The hard part of this site is that it asks for two kinds of chemistry side by side. The target is a NUDIX domain-containing protein from Bacteroidota, and the patch in question centres on an exposed tryptophan, which wants greasy company. Around it sit histidines, a tyrosine, an arginine, an asparagine and some acidic residues, which want polar or charged partners. Everything here, structures and binding outcomes alike, is calculated by a model, and none of it has been measured.

Target sequence: MKYIDCVGLIVVENRELMLAFSKNKNAWYLPGGKVDAGETPLQAMQREIREELNMDLPADSLHWYYHITAPAFGENNVEMRQNCFLHQLRQTPQPSAEIGAVRFFSLETYRKEQHQVRGVLLAFEKLQQDGLVD

Starting binder, a 75-residue minibinder: QESEEDSEQRRELERMFEALIKKFNELIEEGYFNEELADKLQKLGTSLNKLDVEAYRKYIEKVDKELDEIKKKQQ

Structure prediction before any mutation:
Amino acid sequence: MKYIDCVGLIVVENRELMLAFSKNKNAWYLPGGKVDAGETPLQAMQREIREELNMDLPADSLHWYYHITAPAFGENNVEMRQNCFLHQLRQTPQPSAEIGAVRFFSLETYRKEQHQVRGVLLAFEKLQQDGLVD
Amino acid sequence: QESEEDSEQRRELERMFEALIKKFNELIEEGYFNEELADKLQKLGTSLNKLDVEAYRKYIEKVDKELDEIKKKQQ
């Protein structure tokens, strides 16, 4: 079994999950991305958020929450593994050119979007189980 | 259903599990991340109320020992 390692940021405020809109993919995703060669997941999380949202996240502001696994599209014996970190905002996110917006969602409002990303739906499921969102 | 003694033991196990998560995050802050340990911690988090108290305690203690061994190597 091969793994594609990714990271995702979990920010919950008022029982809603923060997502970032990808202009290129026309969908709302957890802020994050793939882990580069030679990076730890924490380093990847910090790099991705600096690139996407212009925030510098100290290591002590990121707490590993869990990982999400899913079959990689079009690949046999390859799974995507997204390590997700909890964070409480200390500054206002500033979306980059690739990220068009940041917004907080309930699961109900997310399901009204044109596209639902599987990893986001799994994040909502975990957060519901933990009593952090409705 | 669950006795008062069992409820108190499960609360202690919850605190022990949170202590494991704290240790894991300390290793992460030091630049260490172990996917196998992440998997074990996720399994512990999802099984807290599904296993009997003694079985869960033994599993926590095993993972705690693994975390401590890794922390020793970091020093």

In the starting model, two binder helices do the work. Ile21, Phe24, Ile28, Ala38 and Leu41 all lean on the target's Trp64. Binder Asn25 hydrogen-bonds to the backbone of Trp64, and Gln42 does the same to the backbone of the target's His67. Binder Glu35 forms a salt bridge with the target's Arg81, although the target's acidic Asp5 is also close. Each design below is compared with the parent, meaning the best binder so far.

The first design combines phenylalanine 24 to leucine with glutamine 42 to leucine. As a result of this pair, predicted affinity decreases sharply, and the parent stays. Phe24 sits against the target's Trp64, while Gln42 touches Tyr66 and bonds to the His67 backbone. The model finds no placement it trusts for the new binder, so the new contacts are unknown. Leucine 42 cannot make a side-chain hydrogen bond, which may contribute, but the two mutations can't be separated.

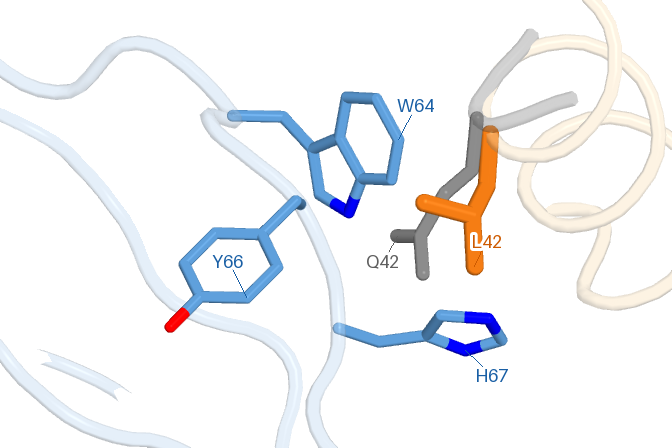
Glutamine 42 to leucine, laid onto the earlier pose, near the target's Trp64, Tyr66 and His67. Only one of the repeated predictions is pictured each time, with dashes for its possible hydrogen bonds; a bond that most other predictions lack is treated as absent in the text.

Next come glycine 31 to glutamate, in the loop between the helices, and leucine 41 to isoleucine. Assuming the binder acquires both, the complex with the target is predicted to be much less stable, so the parent is kept. Gly31 only grazes the target's Thr40, whereas Leu41 rests on Trp64. Again the modelled pose is unreliable. Glutamate brings bulk and charge to a spot that had neither, a possible cause, though the leucine change could matter as much.

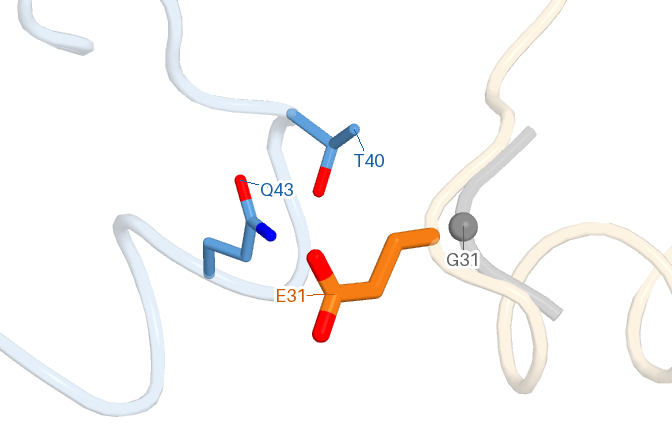
Glycine 31 to glutamate, laid onto the earlier pose, near the target's Thr40 and Gln43.

Now isoleucine 21 to leucine with phenylalanine 24 to isoleucine. Predicted binding of the target after this pair deteriorates badly, and the parent is unchanged. Both original side chains press on the target's Trp64. The replacements are still greasy, but the model can't place the binder with confidence. Losing an aromatic ring at 24 may weaken the match to tryptophan; the data don't say which mutation is to blame.

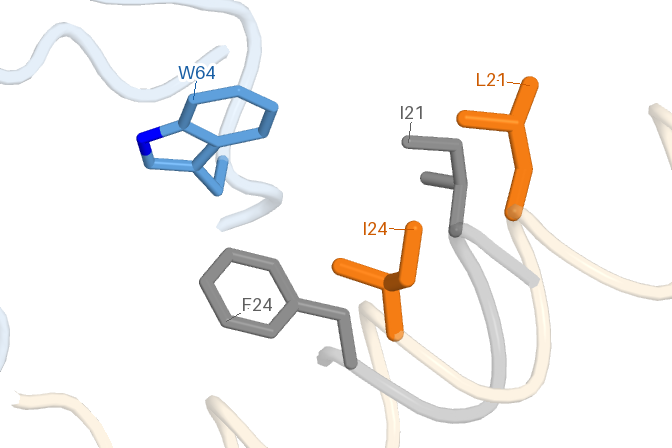
Isoleucine 21 to leucine and phenylalanine 24 to isoleucine, laid onto the earlier pose, near the target's Trp64.

Asparagine 25 to serine, applied to this binder on its own, yields what is predicted to be a far looser binder of the target. The parent carries on. Asn25 lies in helix 1, touching the target's His63 and Trp64 and hydrogen-bonding to the Trp64 backbone. Serine is polar too, but shorter, so it probably can't replace that reach. No dependable pose emerges to check this.

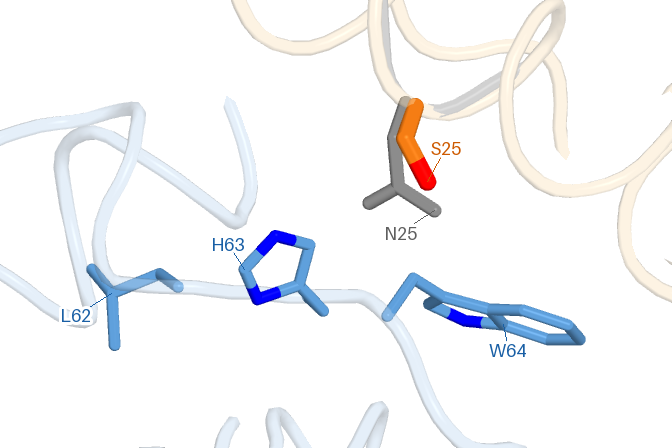
Asparagine 25 to serine, laid onto the earlier pose, near the target's Leu62, His63 and Trp64.

Quick pass on asparagine 25 to valine plus isoleucine 28 to arginine: the pair seems to hurt predicted binding severely, and the parent stands. Valine has no side-chain hydrogen bond to offer the Trp64 backbone. Arginine puts a charge where Ile28 had been nestling against the target's Leu42 and Trp64. Either could be the problem, and the uncertain pose doesn't settle it.

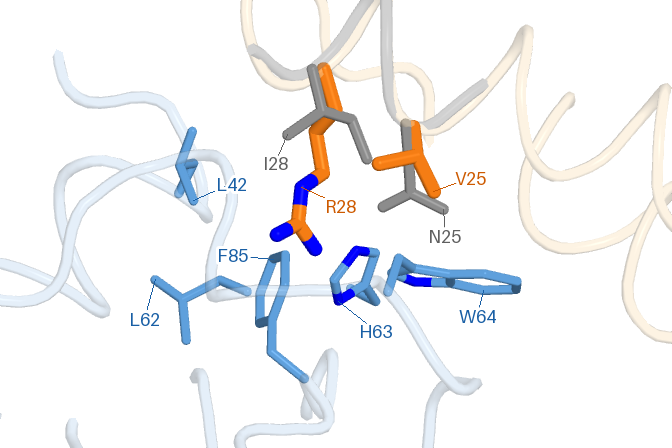
Isoleucine 28 to arginine and asparagine 25 to valine, laid onto the earlier pose, near the target's Leu42, Leu62, His63, Trp64 and Phe85.

As a result of glutamine 42 to glutamate alone, computed affinity decreases by a large margin, so this mutation is dropped. Gln42 contacts the target's Tyr66 and hydrogen-bonds to the His67 backbone. Glutamate is nearly the same size, which makes the added negative charge the likely culprit, although the model gives no trustworthy pose showing what replaces those contacts.

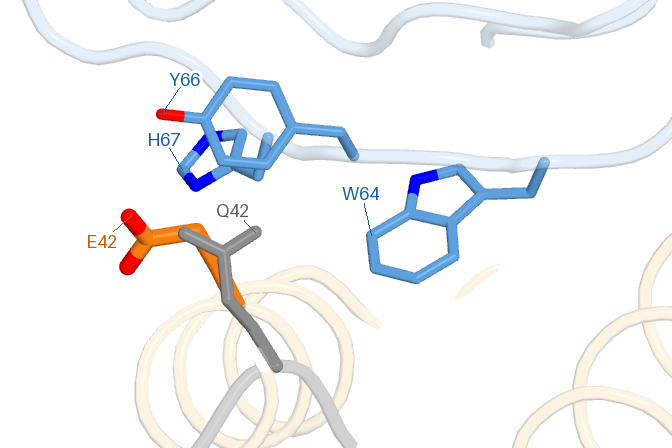
Glutamine 42 to glutamate, near the target's Trp64, Tyr66 and His67.

Position 42 comes up again, with phenylalanine 17 to tyrosine and glutamine 42 to serine. Assuming the binder acquires both, the complex with the target is predicted to be more stable, and this design becomes the parent. Ser42 keeps the hydrogen bond to the target's His67 backbone and rests against His67 itself. The backbone of binder Asp39 also gains a hydrogen bond to His67. A small, neutral, polar side chain seems to suit this spot. Residue 17 has no steady target contact before or after, so its share is unclear.

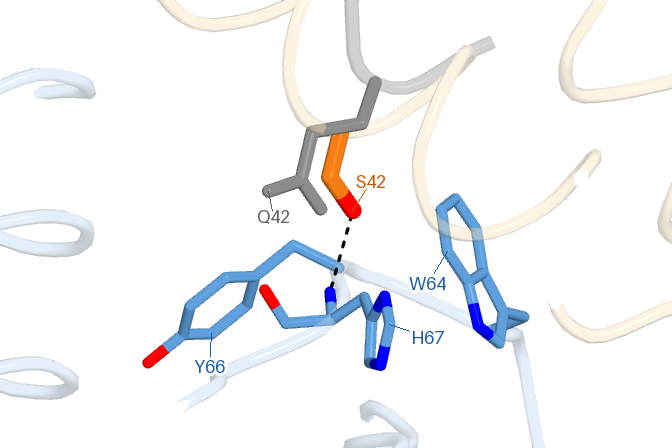
Glutamine 42 to serine, near the target's Trp64, Tyr66 and His67.

On that new parent, try phenylalanine 24 to tyrosine with leucine 41 to phenylalanine. Modelled binding of the target after these changes deteriorates, and the parent is retained. The binder settles in a different pose: Tyr24 now meets the target's His67 and hydrogen-bonds to Asn83 instead of sitting on Trp64, and Phe41 loses steady contact altogether. The extra size may be what forces the shift, but the pair can't be untangled.

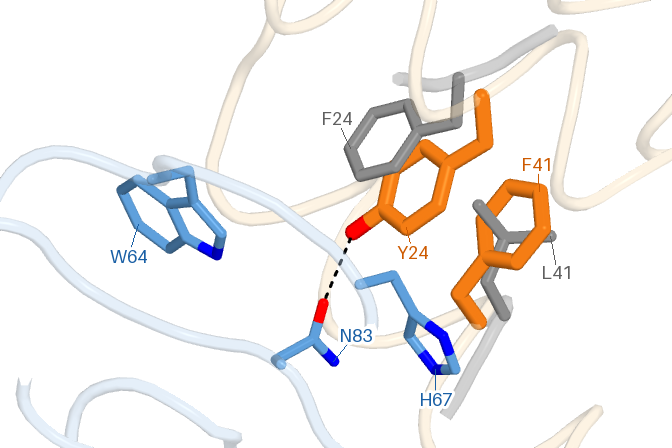
Phenylalanine 24 to tyrosine and leucine 41 to phenylalanine, with the old binder laid onto the new pose, near the target's Trp64, His67 and Asn83.

Threonine 46 to aspartate, applied to this binder by itself, yields a binder of the target that is predicted to be tighter. It is carried forward as the new parent. Thr46, in helix 2, has only a marginal contact with the target's Gln129. Asp46 instead touches the target's Tyr66 and hydrogen-bonds to it, a sensible match between a charged group and a polar aromatic. The gain comes despite two losses: Phe33's contact with Trp64 and the Asp39 backbone hydrogen bond to His67.

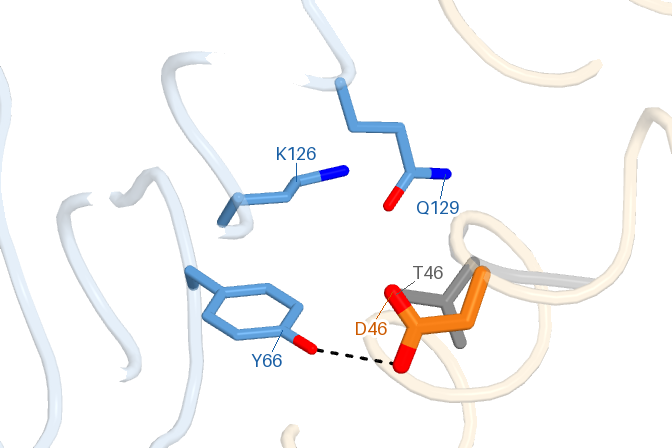
Threonine 46 to aspartate, near the target's Tyr66, Lys126 and Gln129.

Quick pass on asparagine 25 to histidine with isoleucine 28 to tryptophan: it seems to hurt predicted binding a great deal, so the parent remains. Asn25 still holds the Trp64 backbone here, and Ile28 still fits against Leu42 and Trp64. Both replacements are bulkier, and crowding is a plausible explanation, but the pose is too uncertain to confirm it.

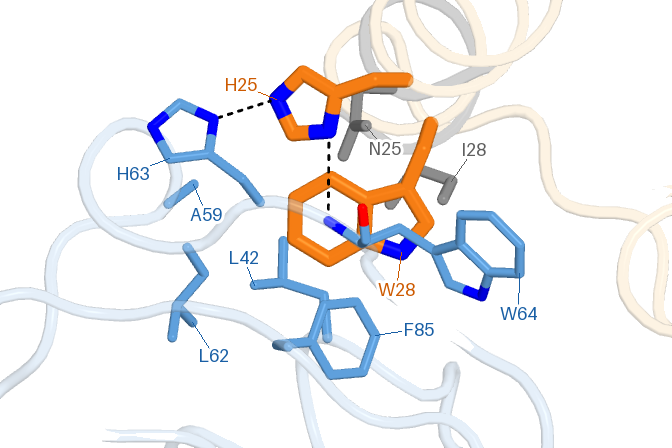
Isoleucine 28 to tryptophan and asparagine 25 to histidine, near the target's Leu42, Ala59, Leu62, His63, Trp64 and Phe85.

Then glycine 31 to asparagine and glutamate 35 to glutamine. As a result, predicted affinity decreases, and the parent keeps its place. Glu35 has been bridging to the target's Arg81 and hydrogen-bonding to His67 and Asn83. Gln35 keeps the Asn83 bond and lies against Arg81, but, being neutral, it can't form the salt bridge. That loss probably matters, even with Phe33 back on Trp64 and Ser42 gaining a hydrogen bond to His67. Asn31 makes only glancing contacts with Thr40 and Gln43, and its own effect isn't isolated.

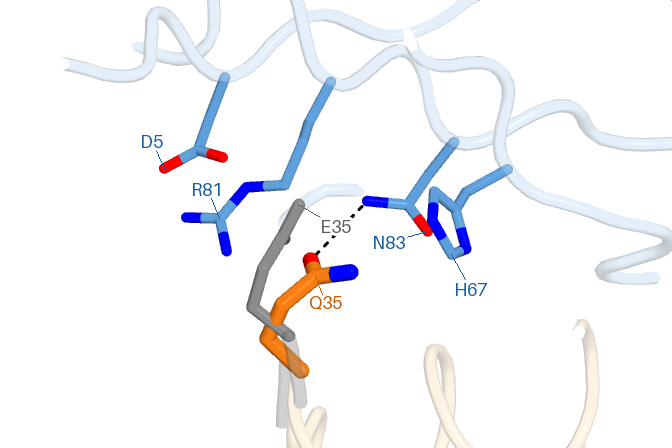
Glutamate 35 to glutamine, near the target's Asp5, His67, Arg81 and Asn83.

Asparagine 25 to isoleucine comes paired with glutamate 35 to alanine. Assuming the binder acquires both, the complex with the target is expected to be far less stable, and the parent survives. Isoleucine can't hydrogen-bond to the Trp64 backbone through its side chain, and alanine can't form the salt bridge with Arg81. Two polar anchors go at once, which fits the result, though the model has no confidence in the new pose.

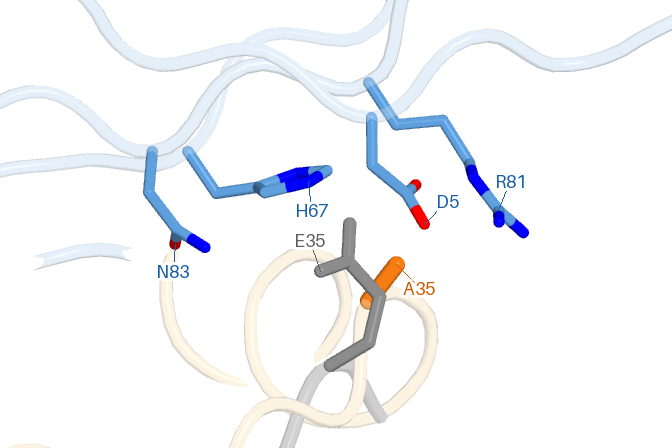
Glutamate 35 to alanine, near the target's Asp5, His67, Arg81 and Asn83.

Phenylalanine 24 to glutamine is combined with glutamate 35 to tyrosine. Predicted binding of the target after this change deteriorates heavily, so it goes no further. Gln24 still touches Trp64, but it isn't aromatic. Tyr35 reaches the target's Asp5 and Arg81 without the salt bridge or the hydrogen bonds to His67 and Asn83. The lost charge pairing is a reasonable suspect, not a proven one.

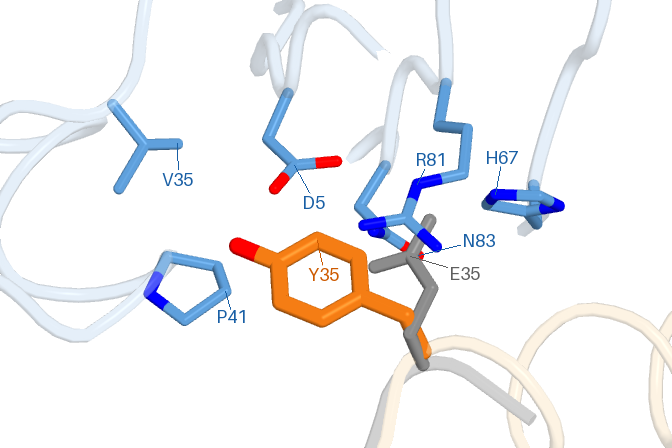
Glutamate 35 to tyrosine, near the target's Asp5, Val35, Pro41, His67, Arg81 and Asn83.

Isoleucine 21 to arginine, applied alone to this binder, yields a binder of the target predicted to be about equivalent to the parent, which is kept. Arg21 still covers Trp64 and adds Tyr65, while Asn25 loses its packing against Trp64. Arginine's long side chain can lie along an aromatic surface, so it may stand in for isoleucine here.

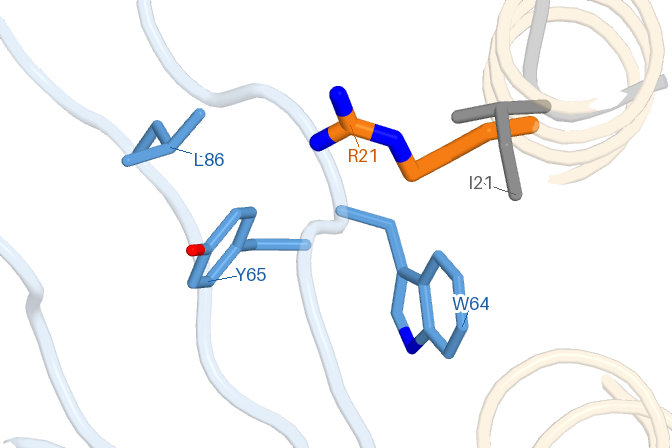
Isoleucine 21 to arginine, near the target's Trp64, Tyr65 and Leu86.

Quick pass on glutamate 35 to lysine with alanine 38 to serine: it seems to hurt predicted binding badly, and the parent is untouched. Lys35 forms a salt bridge with the target's Asp5 but gives up the one with Arg81, whose positive charge it now shares. Ser38 stays on Trp64 and adds a hydrogen bond to Asn83, and Phe33 regains Trp64. Those gains evidently don't compensate, and the charge reversal is the likelier reason.

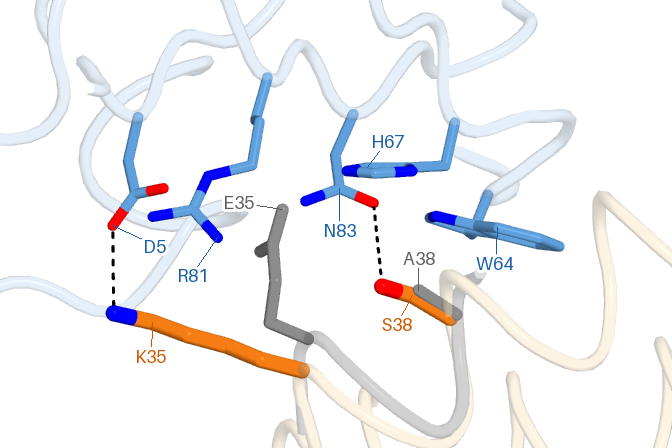
Glutamate 35 to lysine and alanine 38 to serine, near the target's Asp5, Trp64, His67, Arg81 and Asn83.

Now glutamate 14 to lysine with glutamate 29 to glutamine. As a result of this pair, predicted affinity increases, and the design becomes the parent. Glu29 has only light contact with the target's Leu42, Ala59 and Asp60. Gln29 sits against Ala59 and hydrogen-bonds to the backbones of Ala59 and Leu62. Removing a negative charge near Asp60 may help as well. Residue 14 has no steady target contact either way, so any contribution from it stays open.

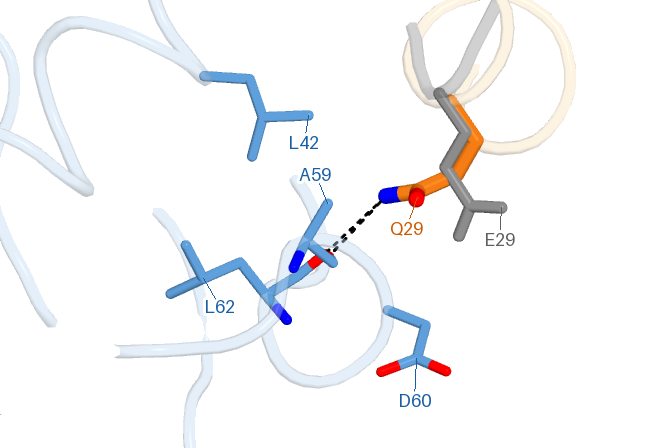
Glutamate 29 to glutamine, near the target's Leu42, Ala59, Asp60 and Leu62.

On this parent, consider aspartate 39 to glutamate. Assuming the binder acquires it, the complex with the target is predicted to be about as stable as before, so the parent is not replaced. Glu39 still lies against the target's His67 but loses Asp39's hydrogen bond to it, and Glu35 no longer touches His67. The charge is the same, which may explain why so little changes.

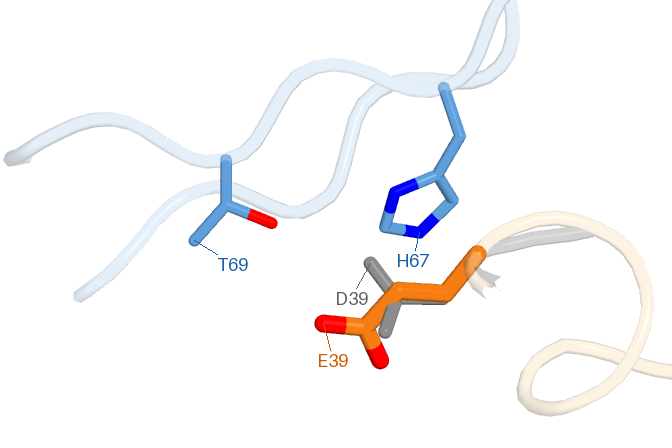
Aspartate 39 to glutamate, near the target's His67 and Thr69.

The overall best is therefore the design with lysine 14, tyrosine 17, glutamine 29, serine 42 and aspartate 46, predicted to bind far better than the starting binder.

Best binder sequence: QESEEDSEQRRELKRMYEALIKKFNELIQEGYFNEELADKLSKLGDSLNKLDVEAYRKYIEKVDKELDEIKKKQQ

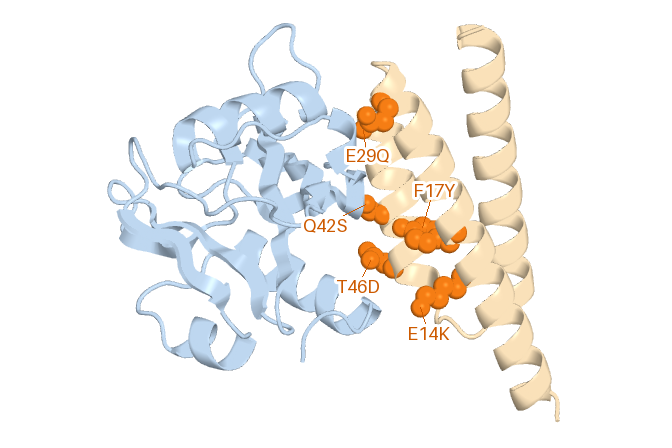
The whole complex, with the target in pale blue, the binder in pale orange and the side chains that differ from the start as orange spheres.

So what does this target want? The predictions favor a greasy face on Trp64, built from Ile21, Phe24, Ile28, Ala38 and Leu41. Position 21 also seems to accept arginine. Every replacement tried at 24, 28, 38 and 41 does worse, but always alongside another mutation, so keeping those residues is the cautious choice, not a proven rule.

The polar positions are more particular. Asparagine looks best at 25: serine fails there on its own, and valine, histidine and isoleucine fail in pairs. Position 35 favors glutamate facing Arg81; neutral and positive replacements all lose, though never in isolation. At 42, a small, neutral, polar serine is favored, while glutamate alone is strongly disfavored. Aspartate at 46 is the cleanest gain, since it is tested by itself and picks up Tyr66. Glutamine at 29 looks good near Ala59 and Leu62, with the caveat that lysine 14 arrives with it. Position 39 tolerates either acid.

What to avoid, on these predictions, is giving up the Asn25 hydrogen bond, taking the negative charge away from Arg81, or placing one at 42. Leaving Gly31 alone also looks prudent, since both designs that change it do worse, each with a second mutation in play.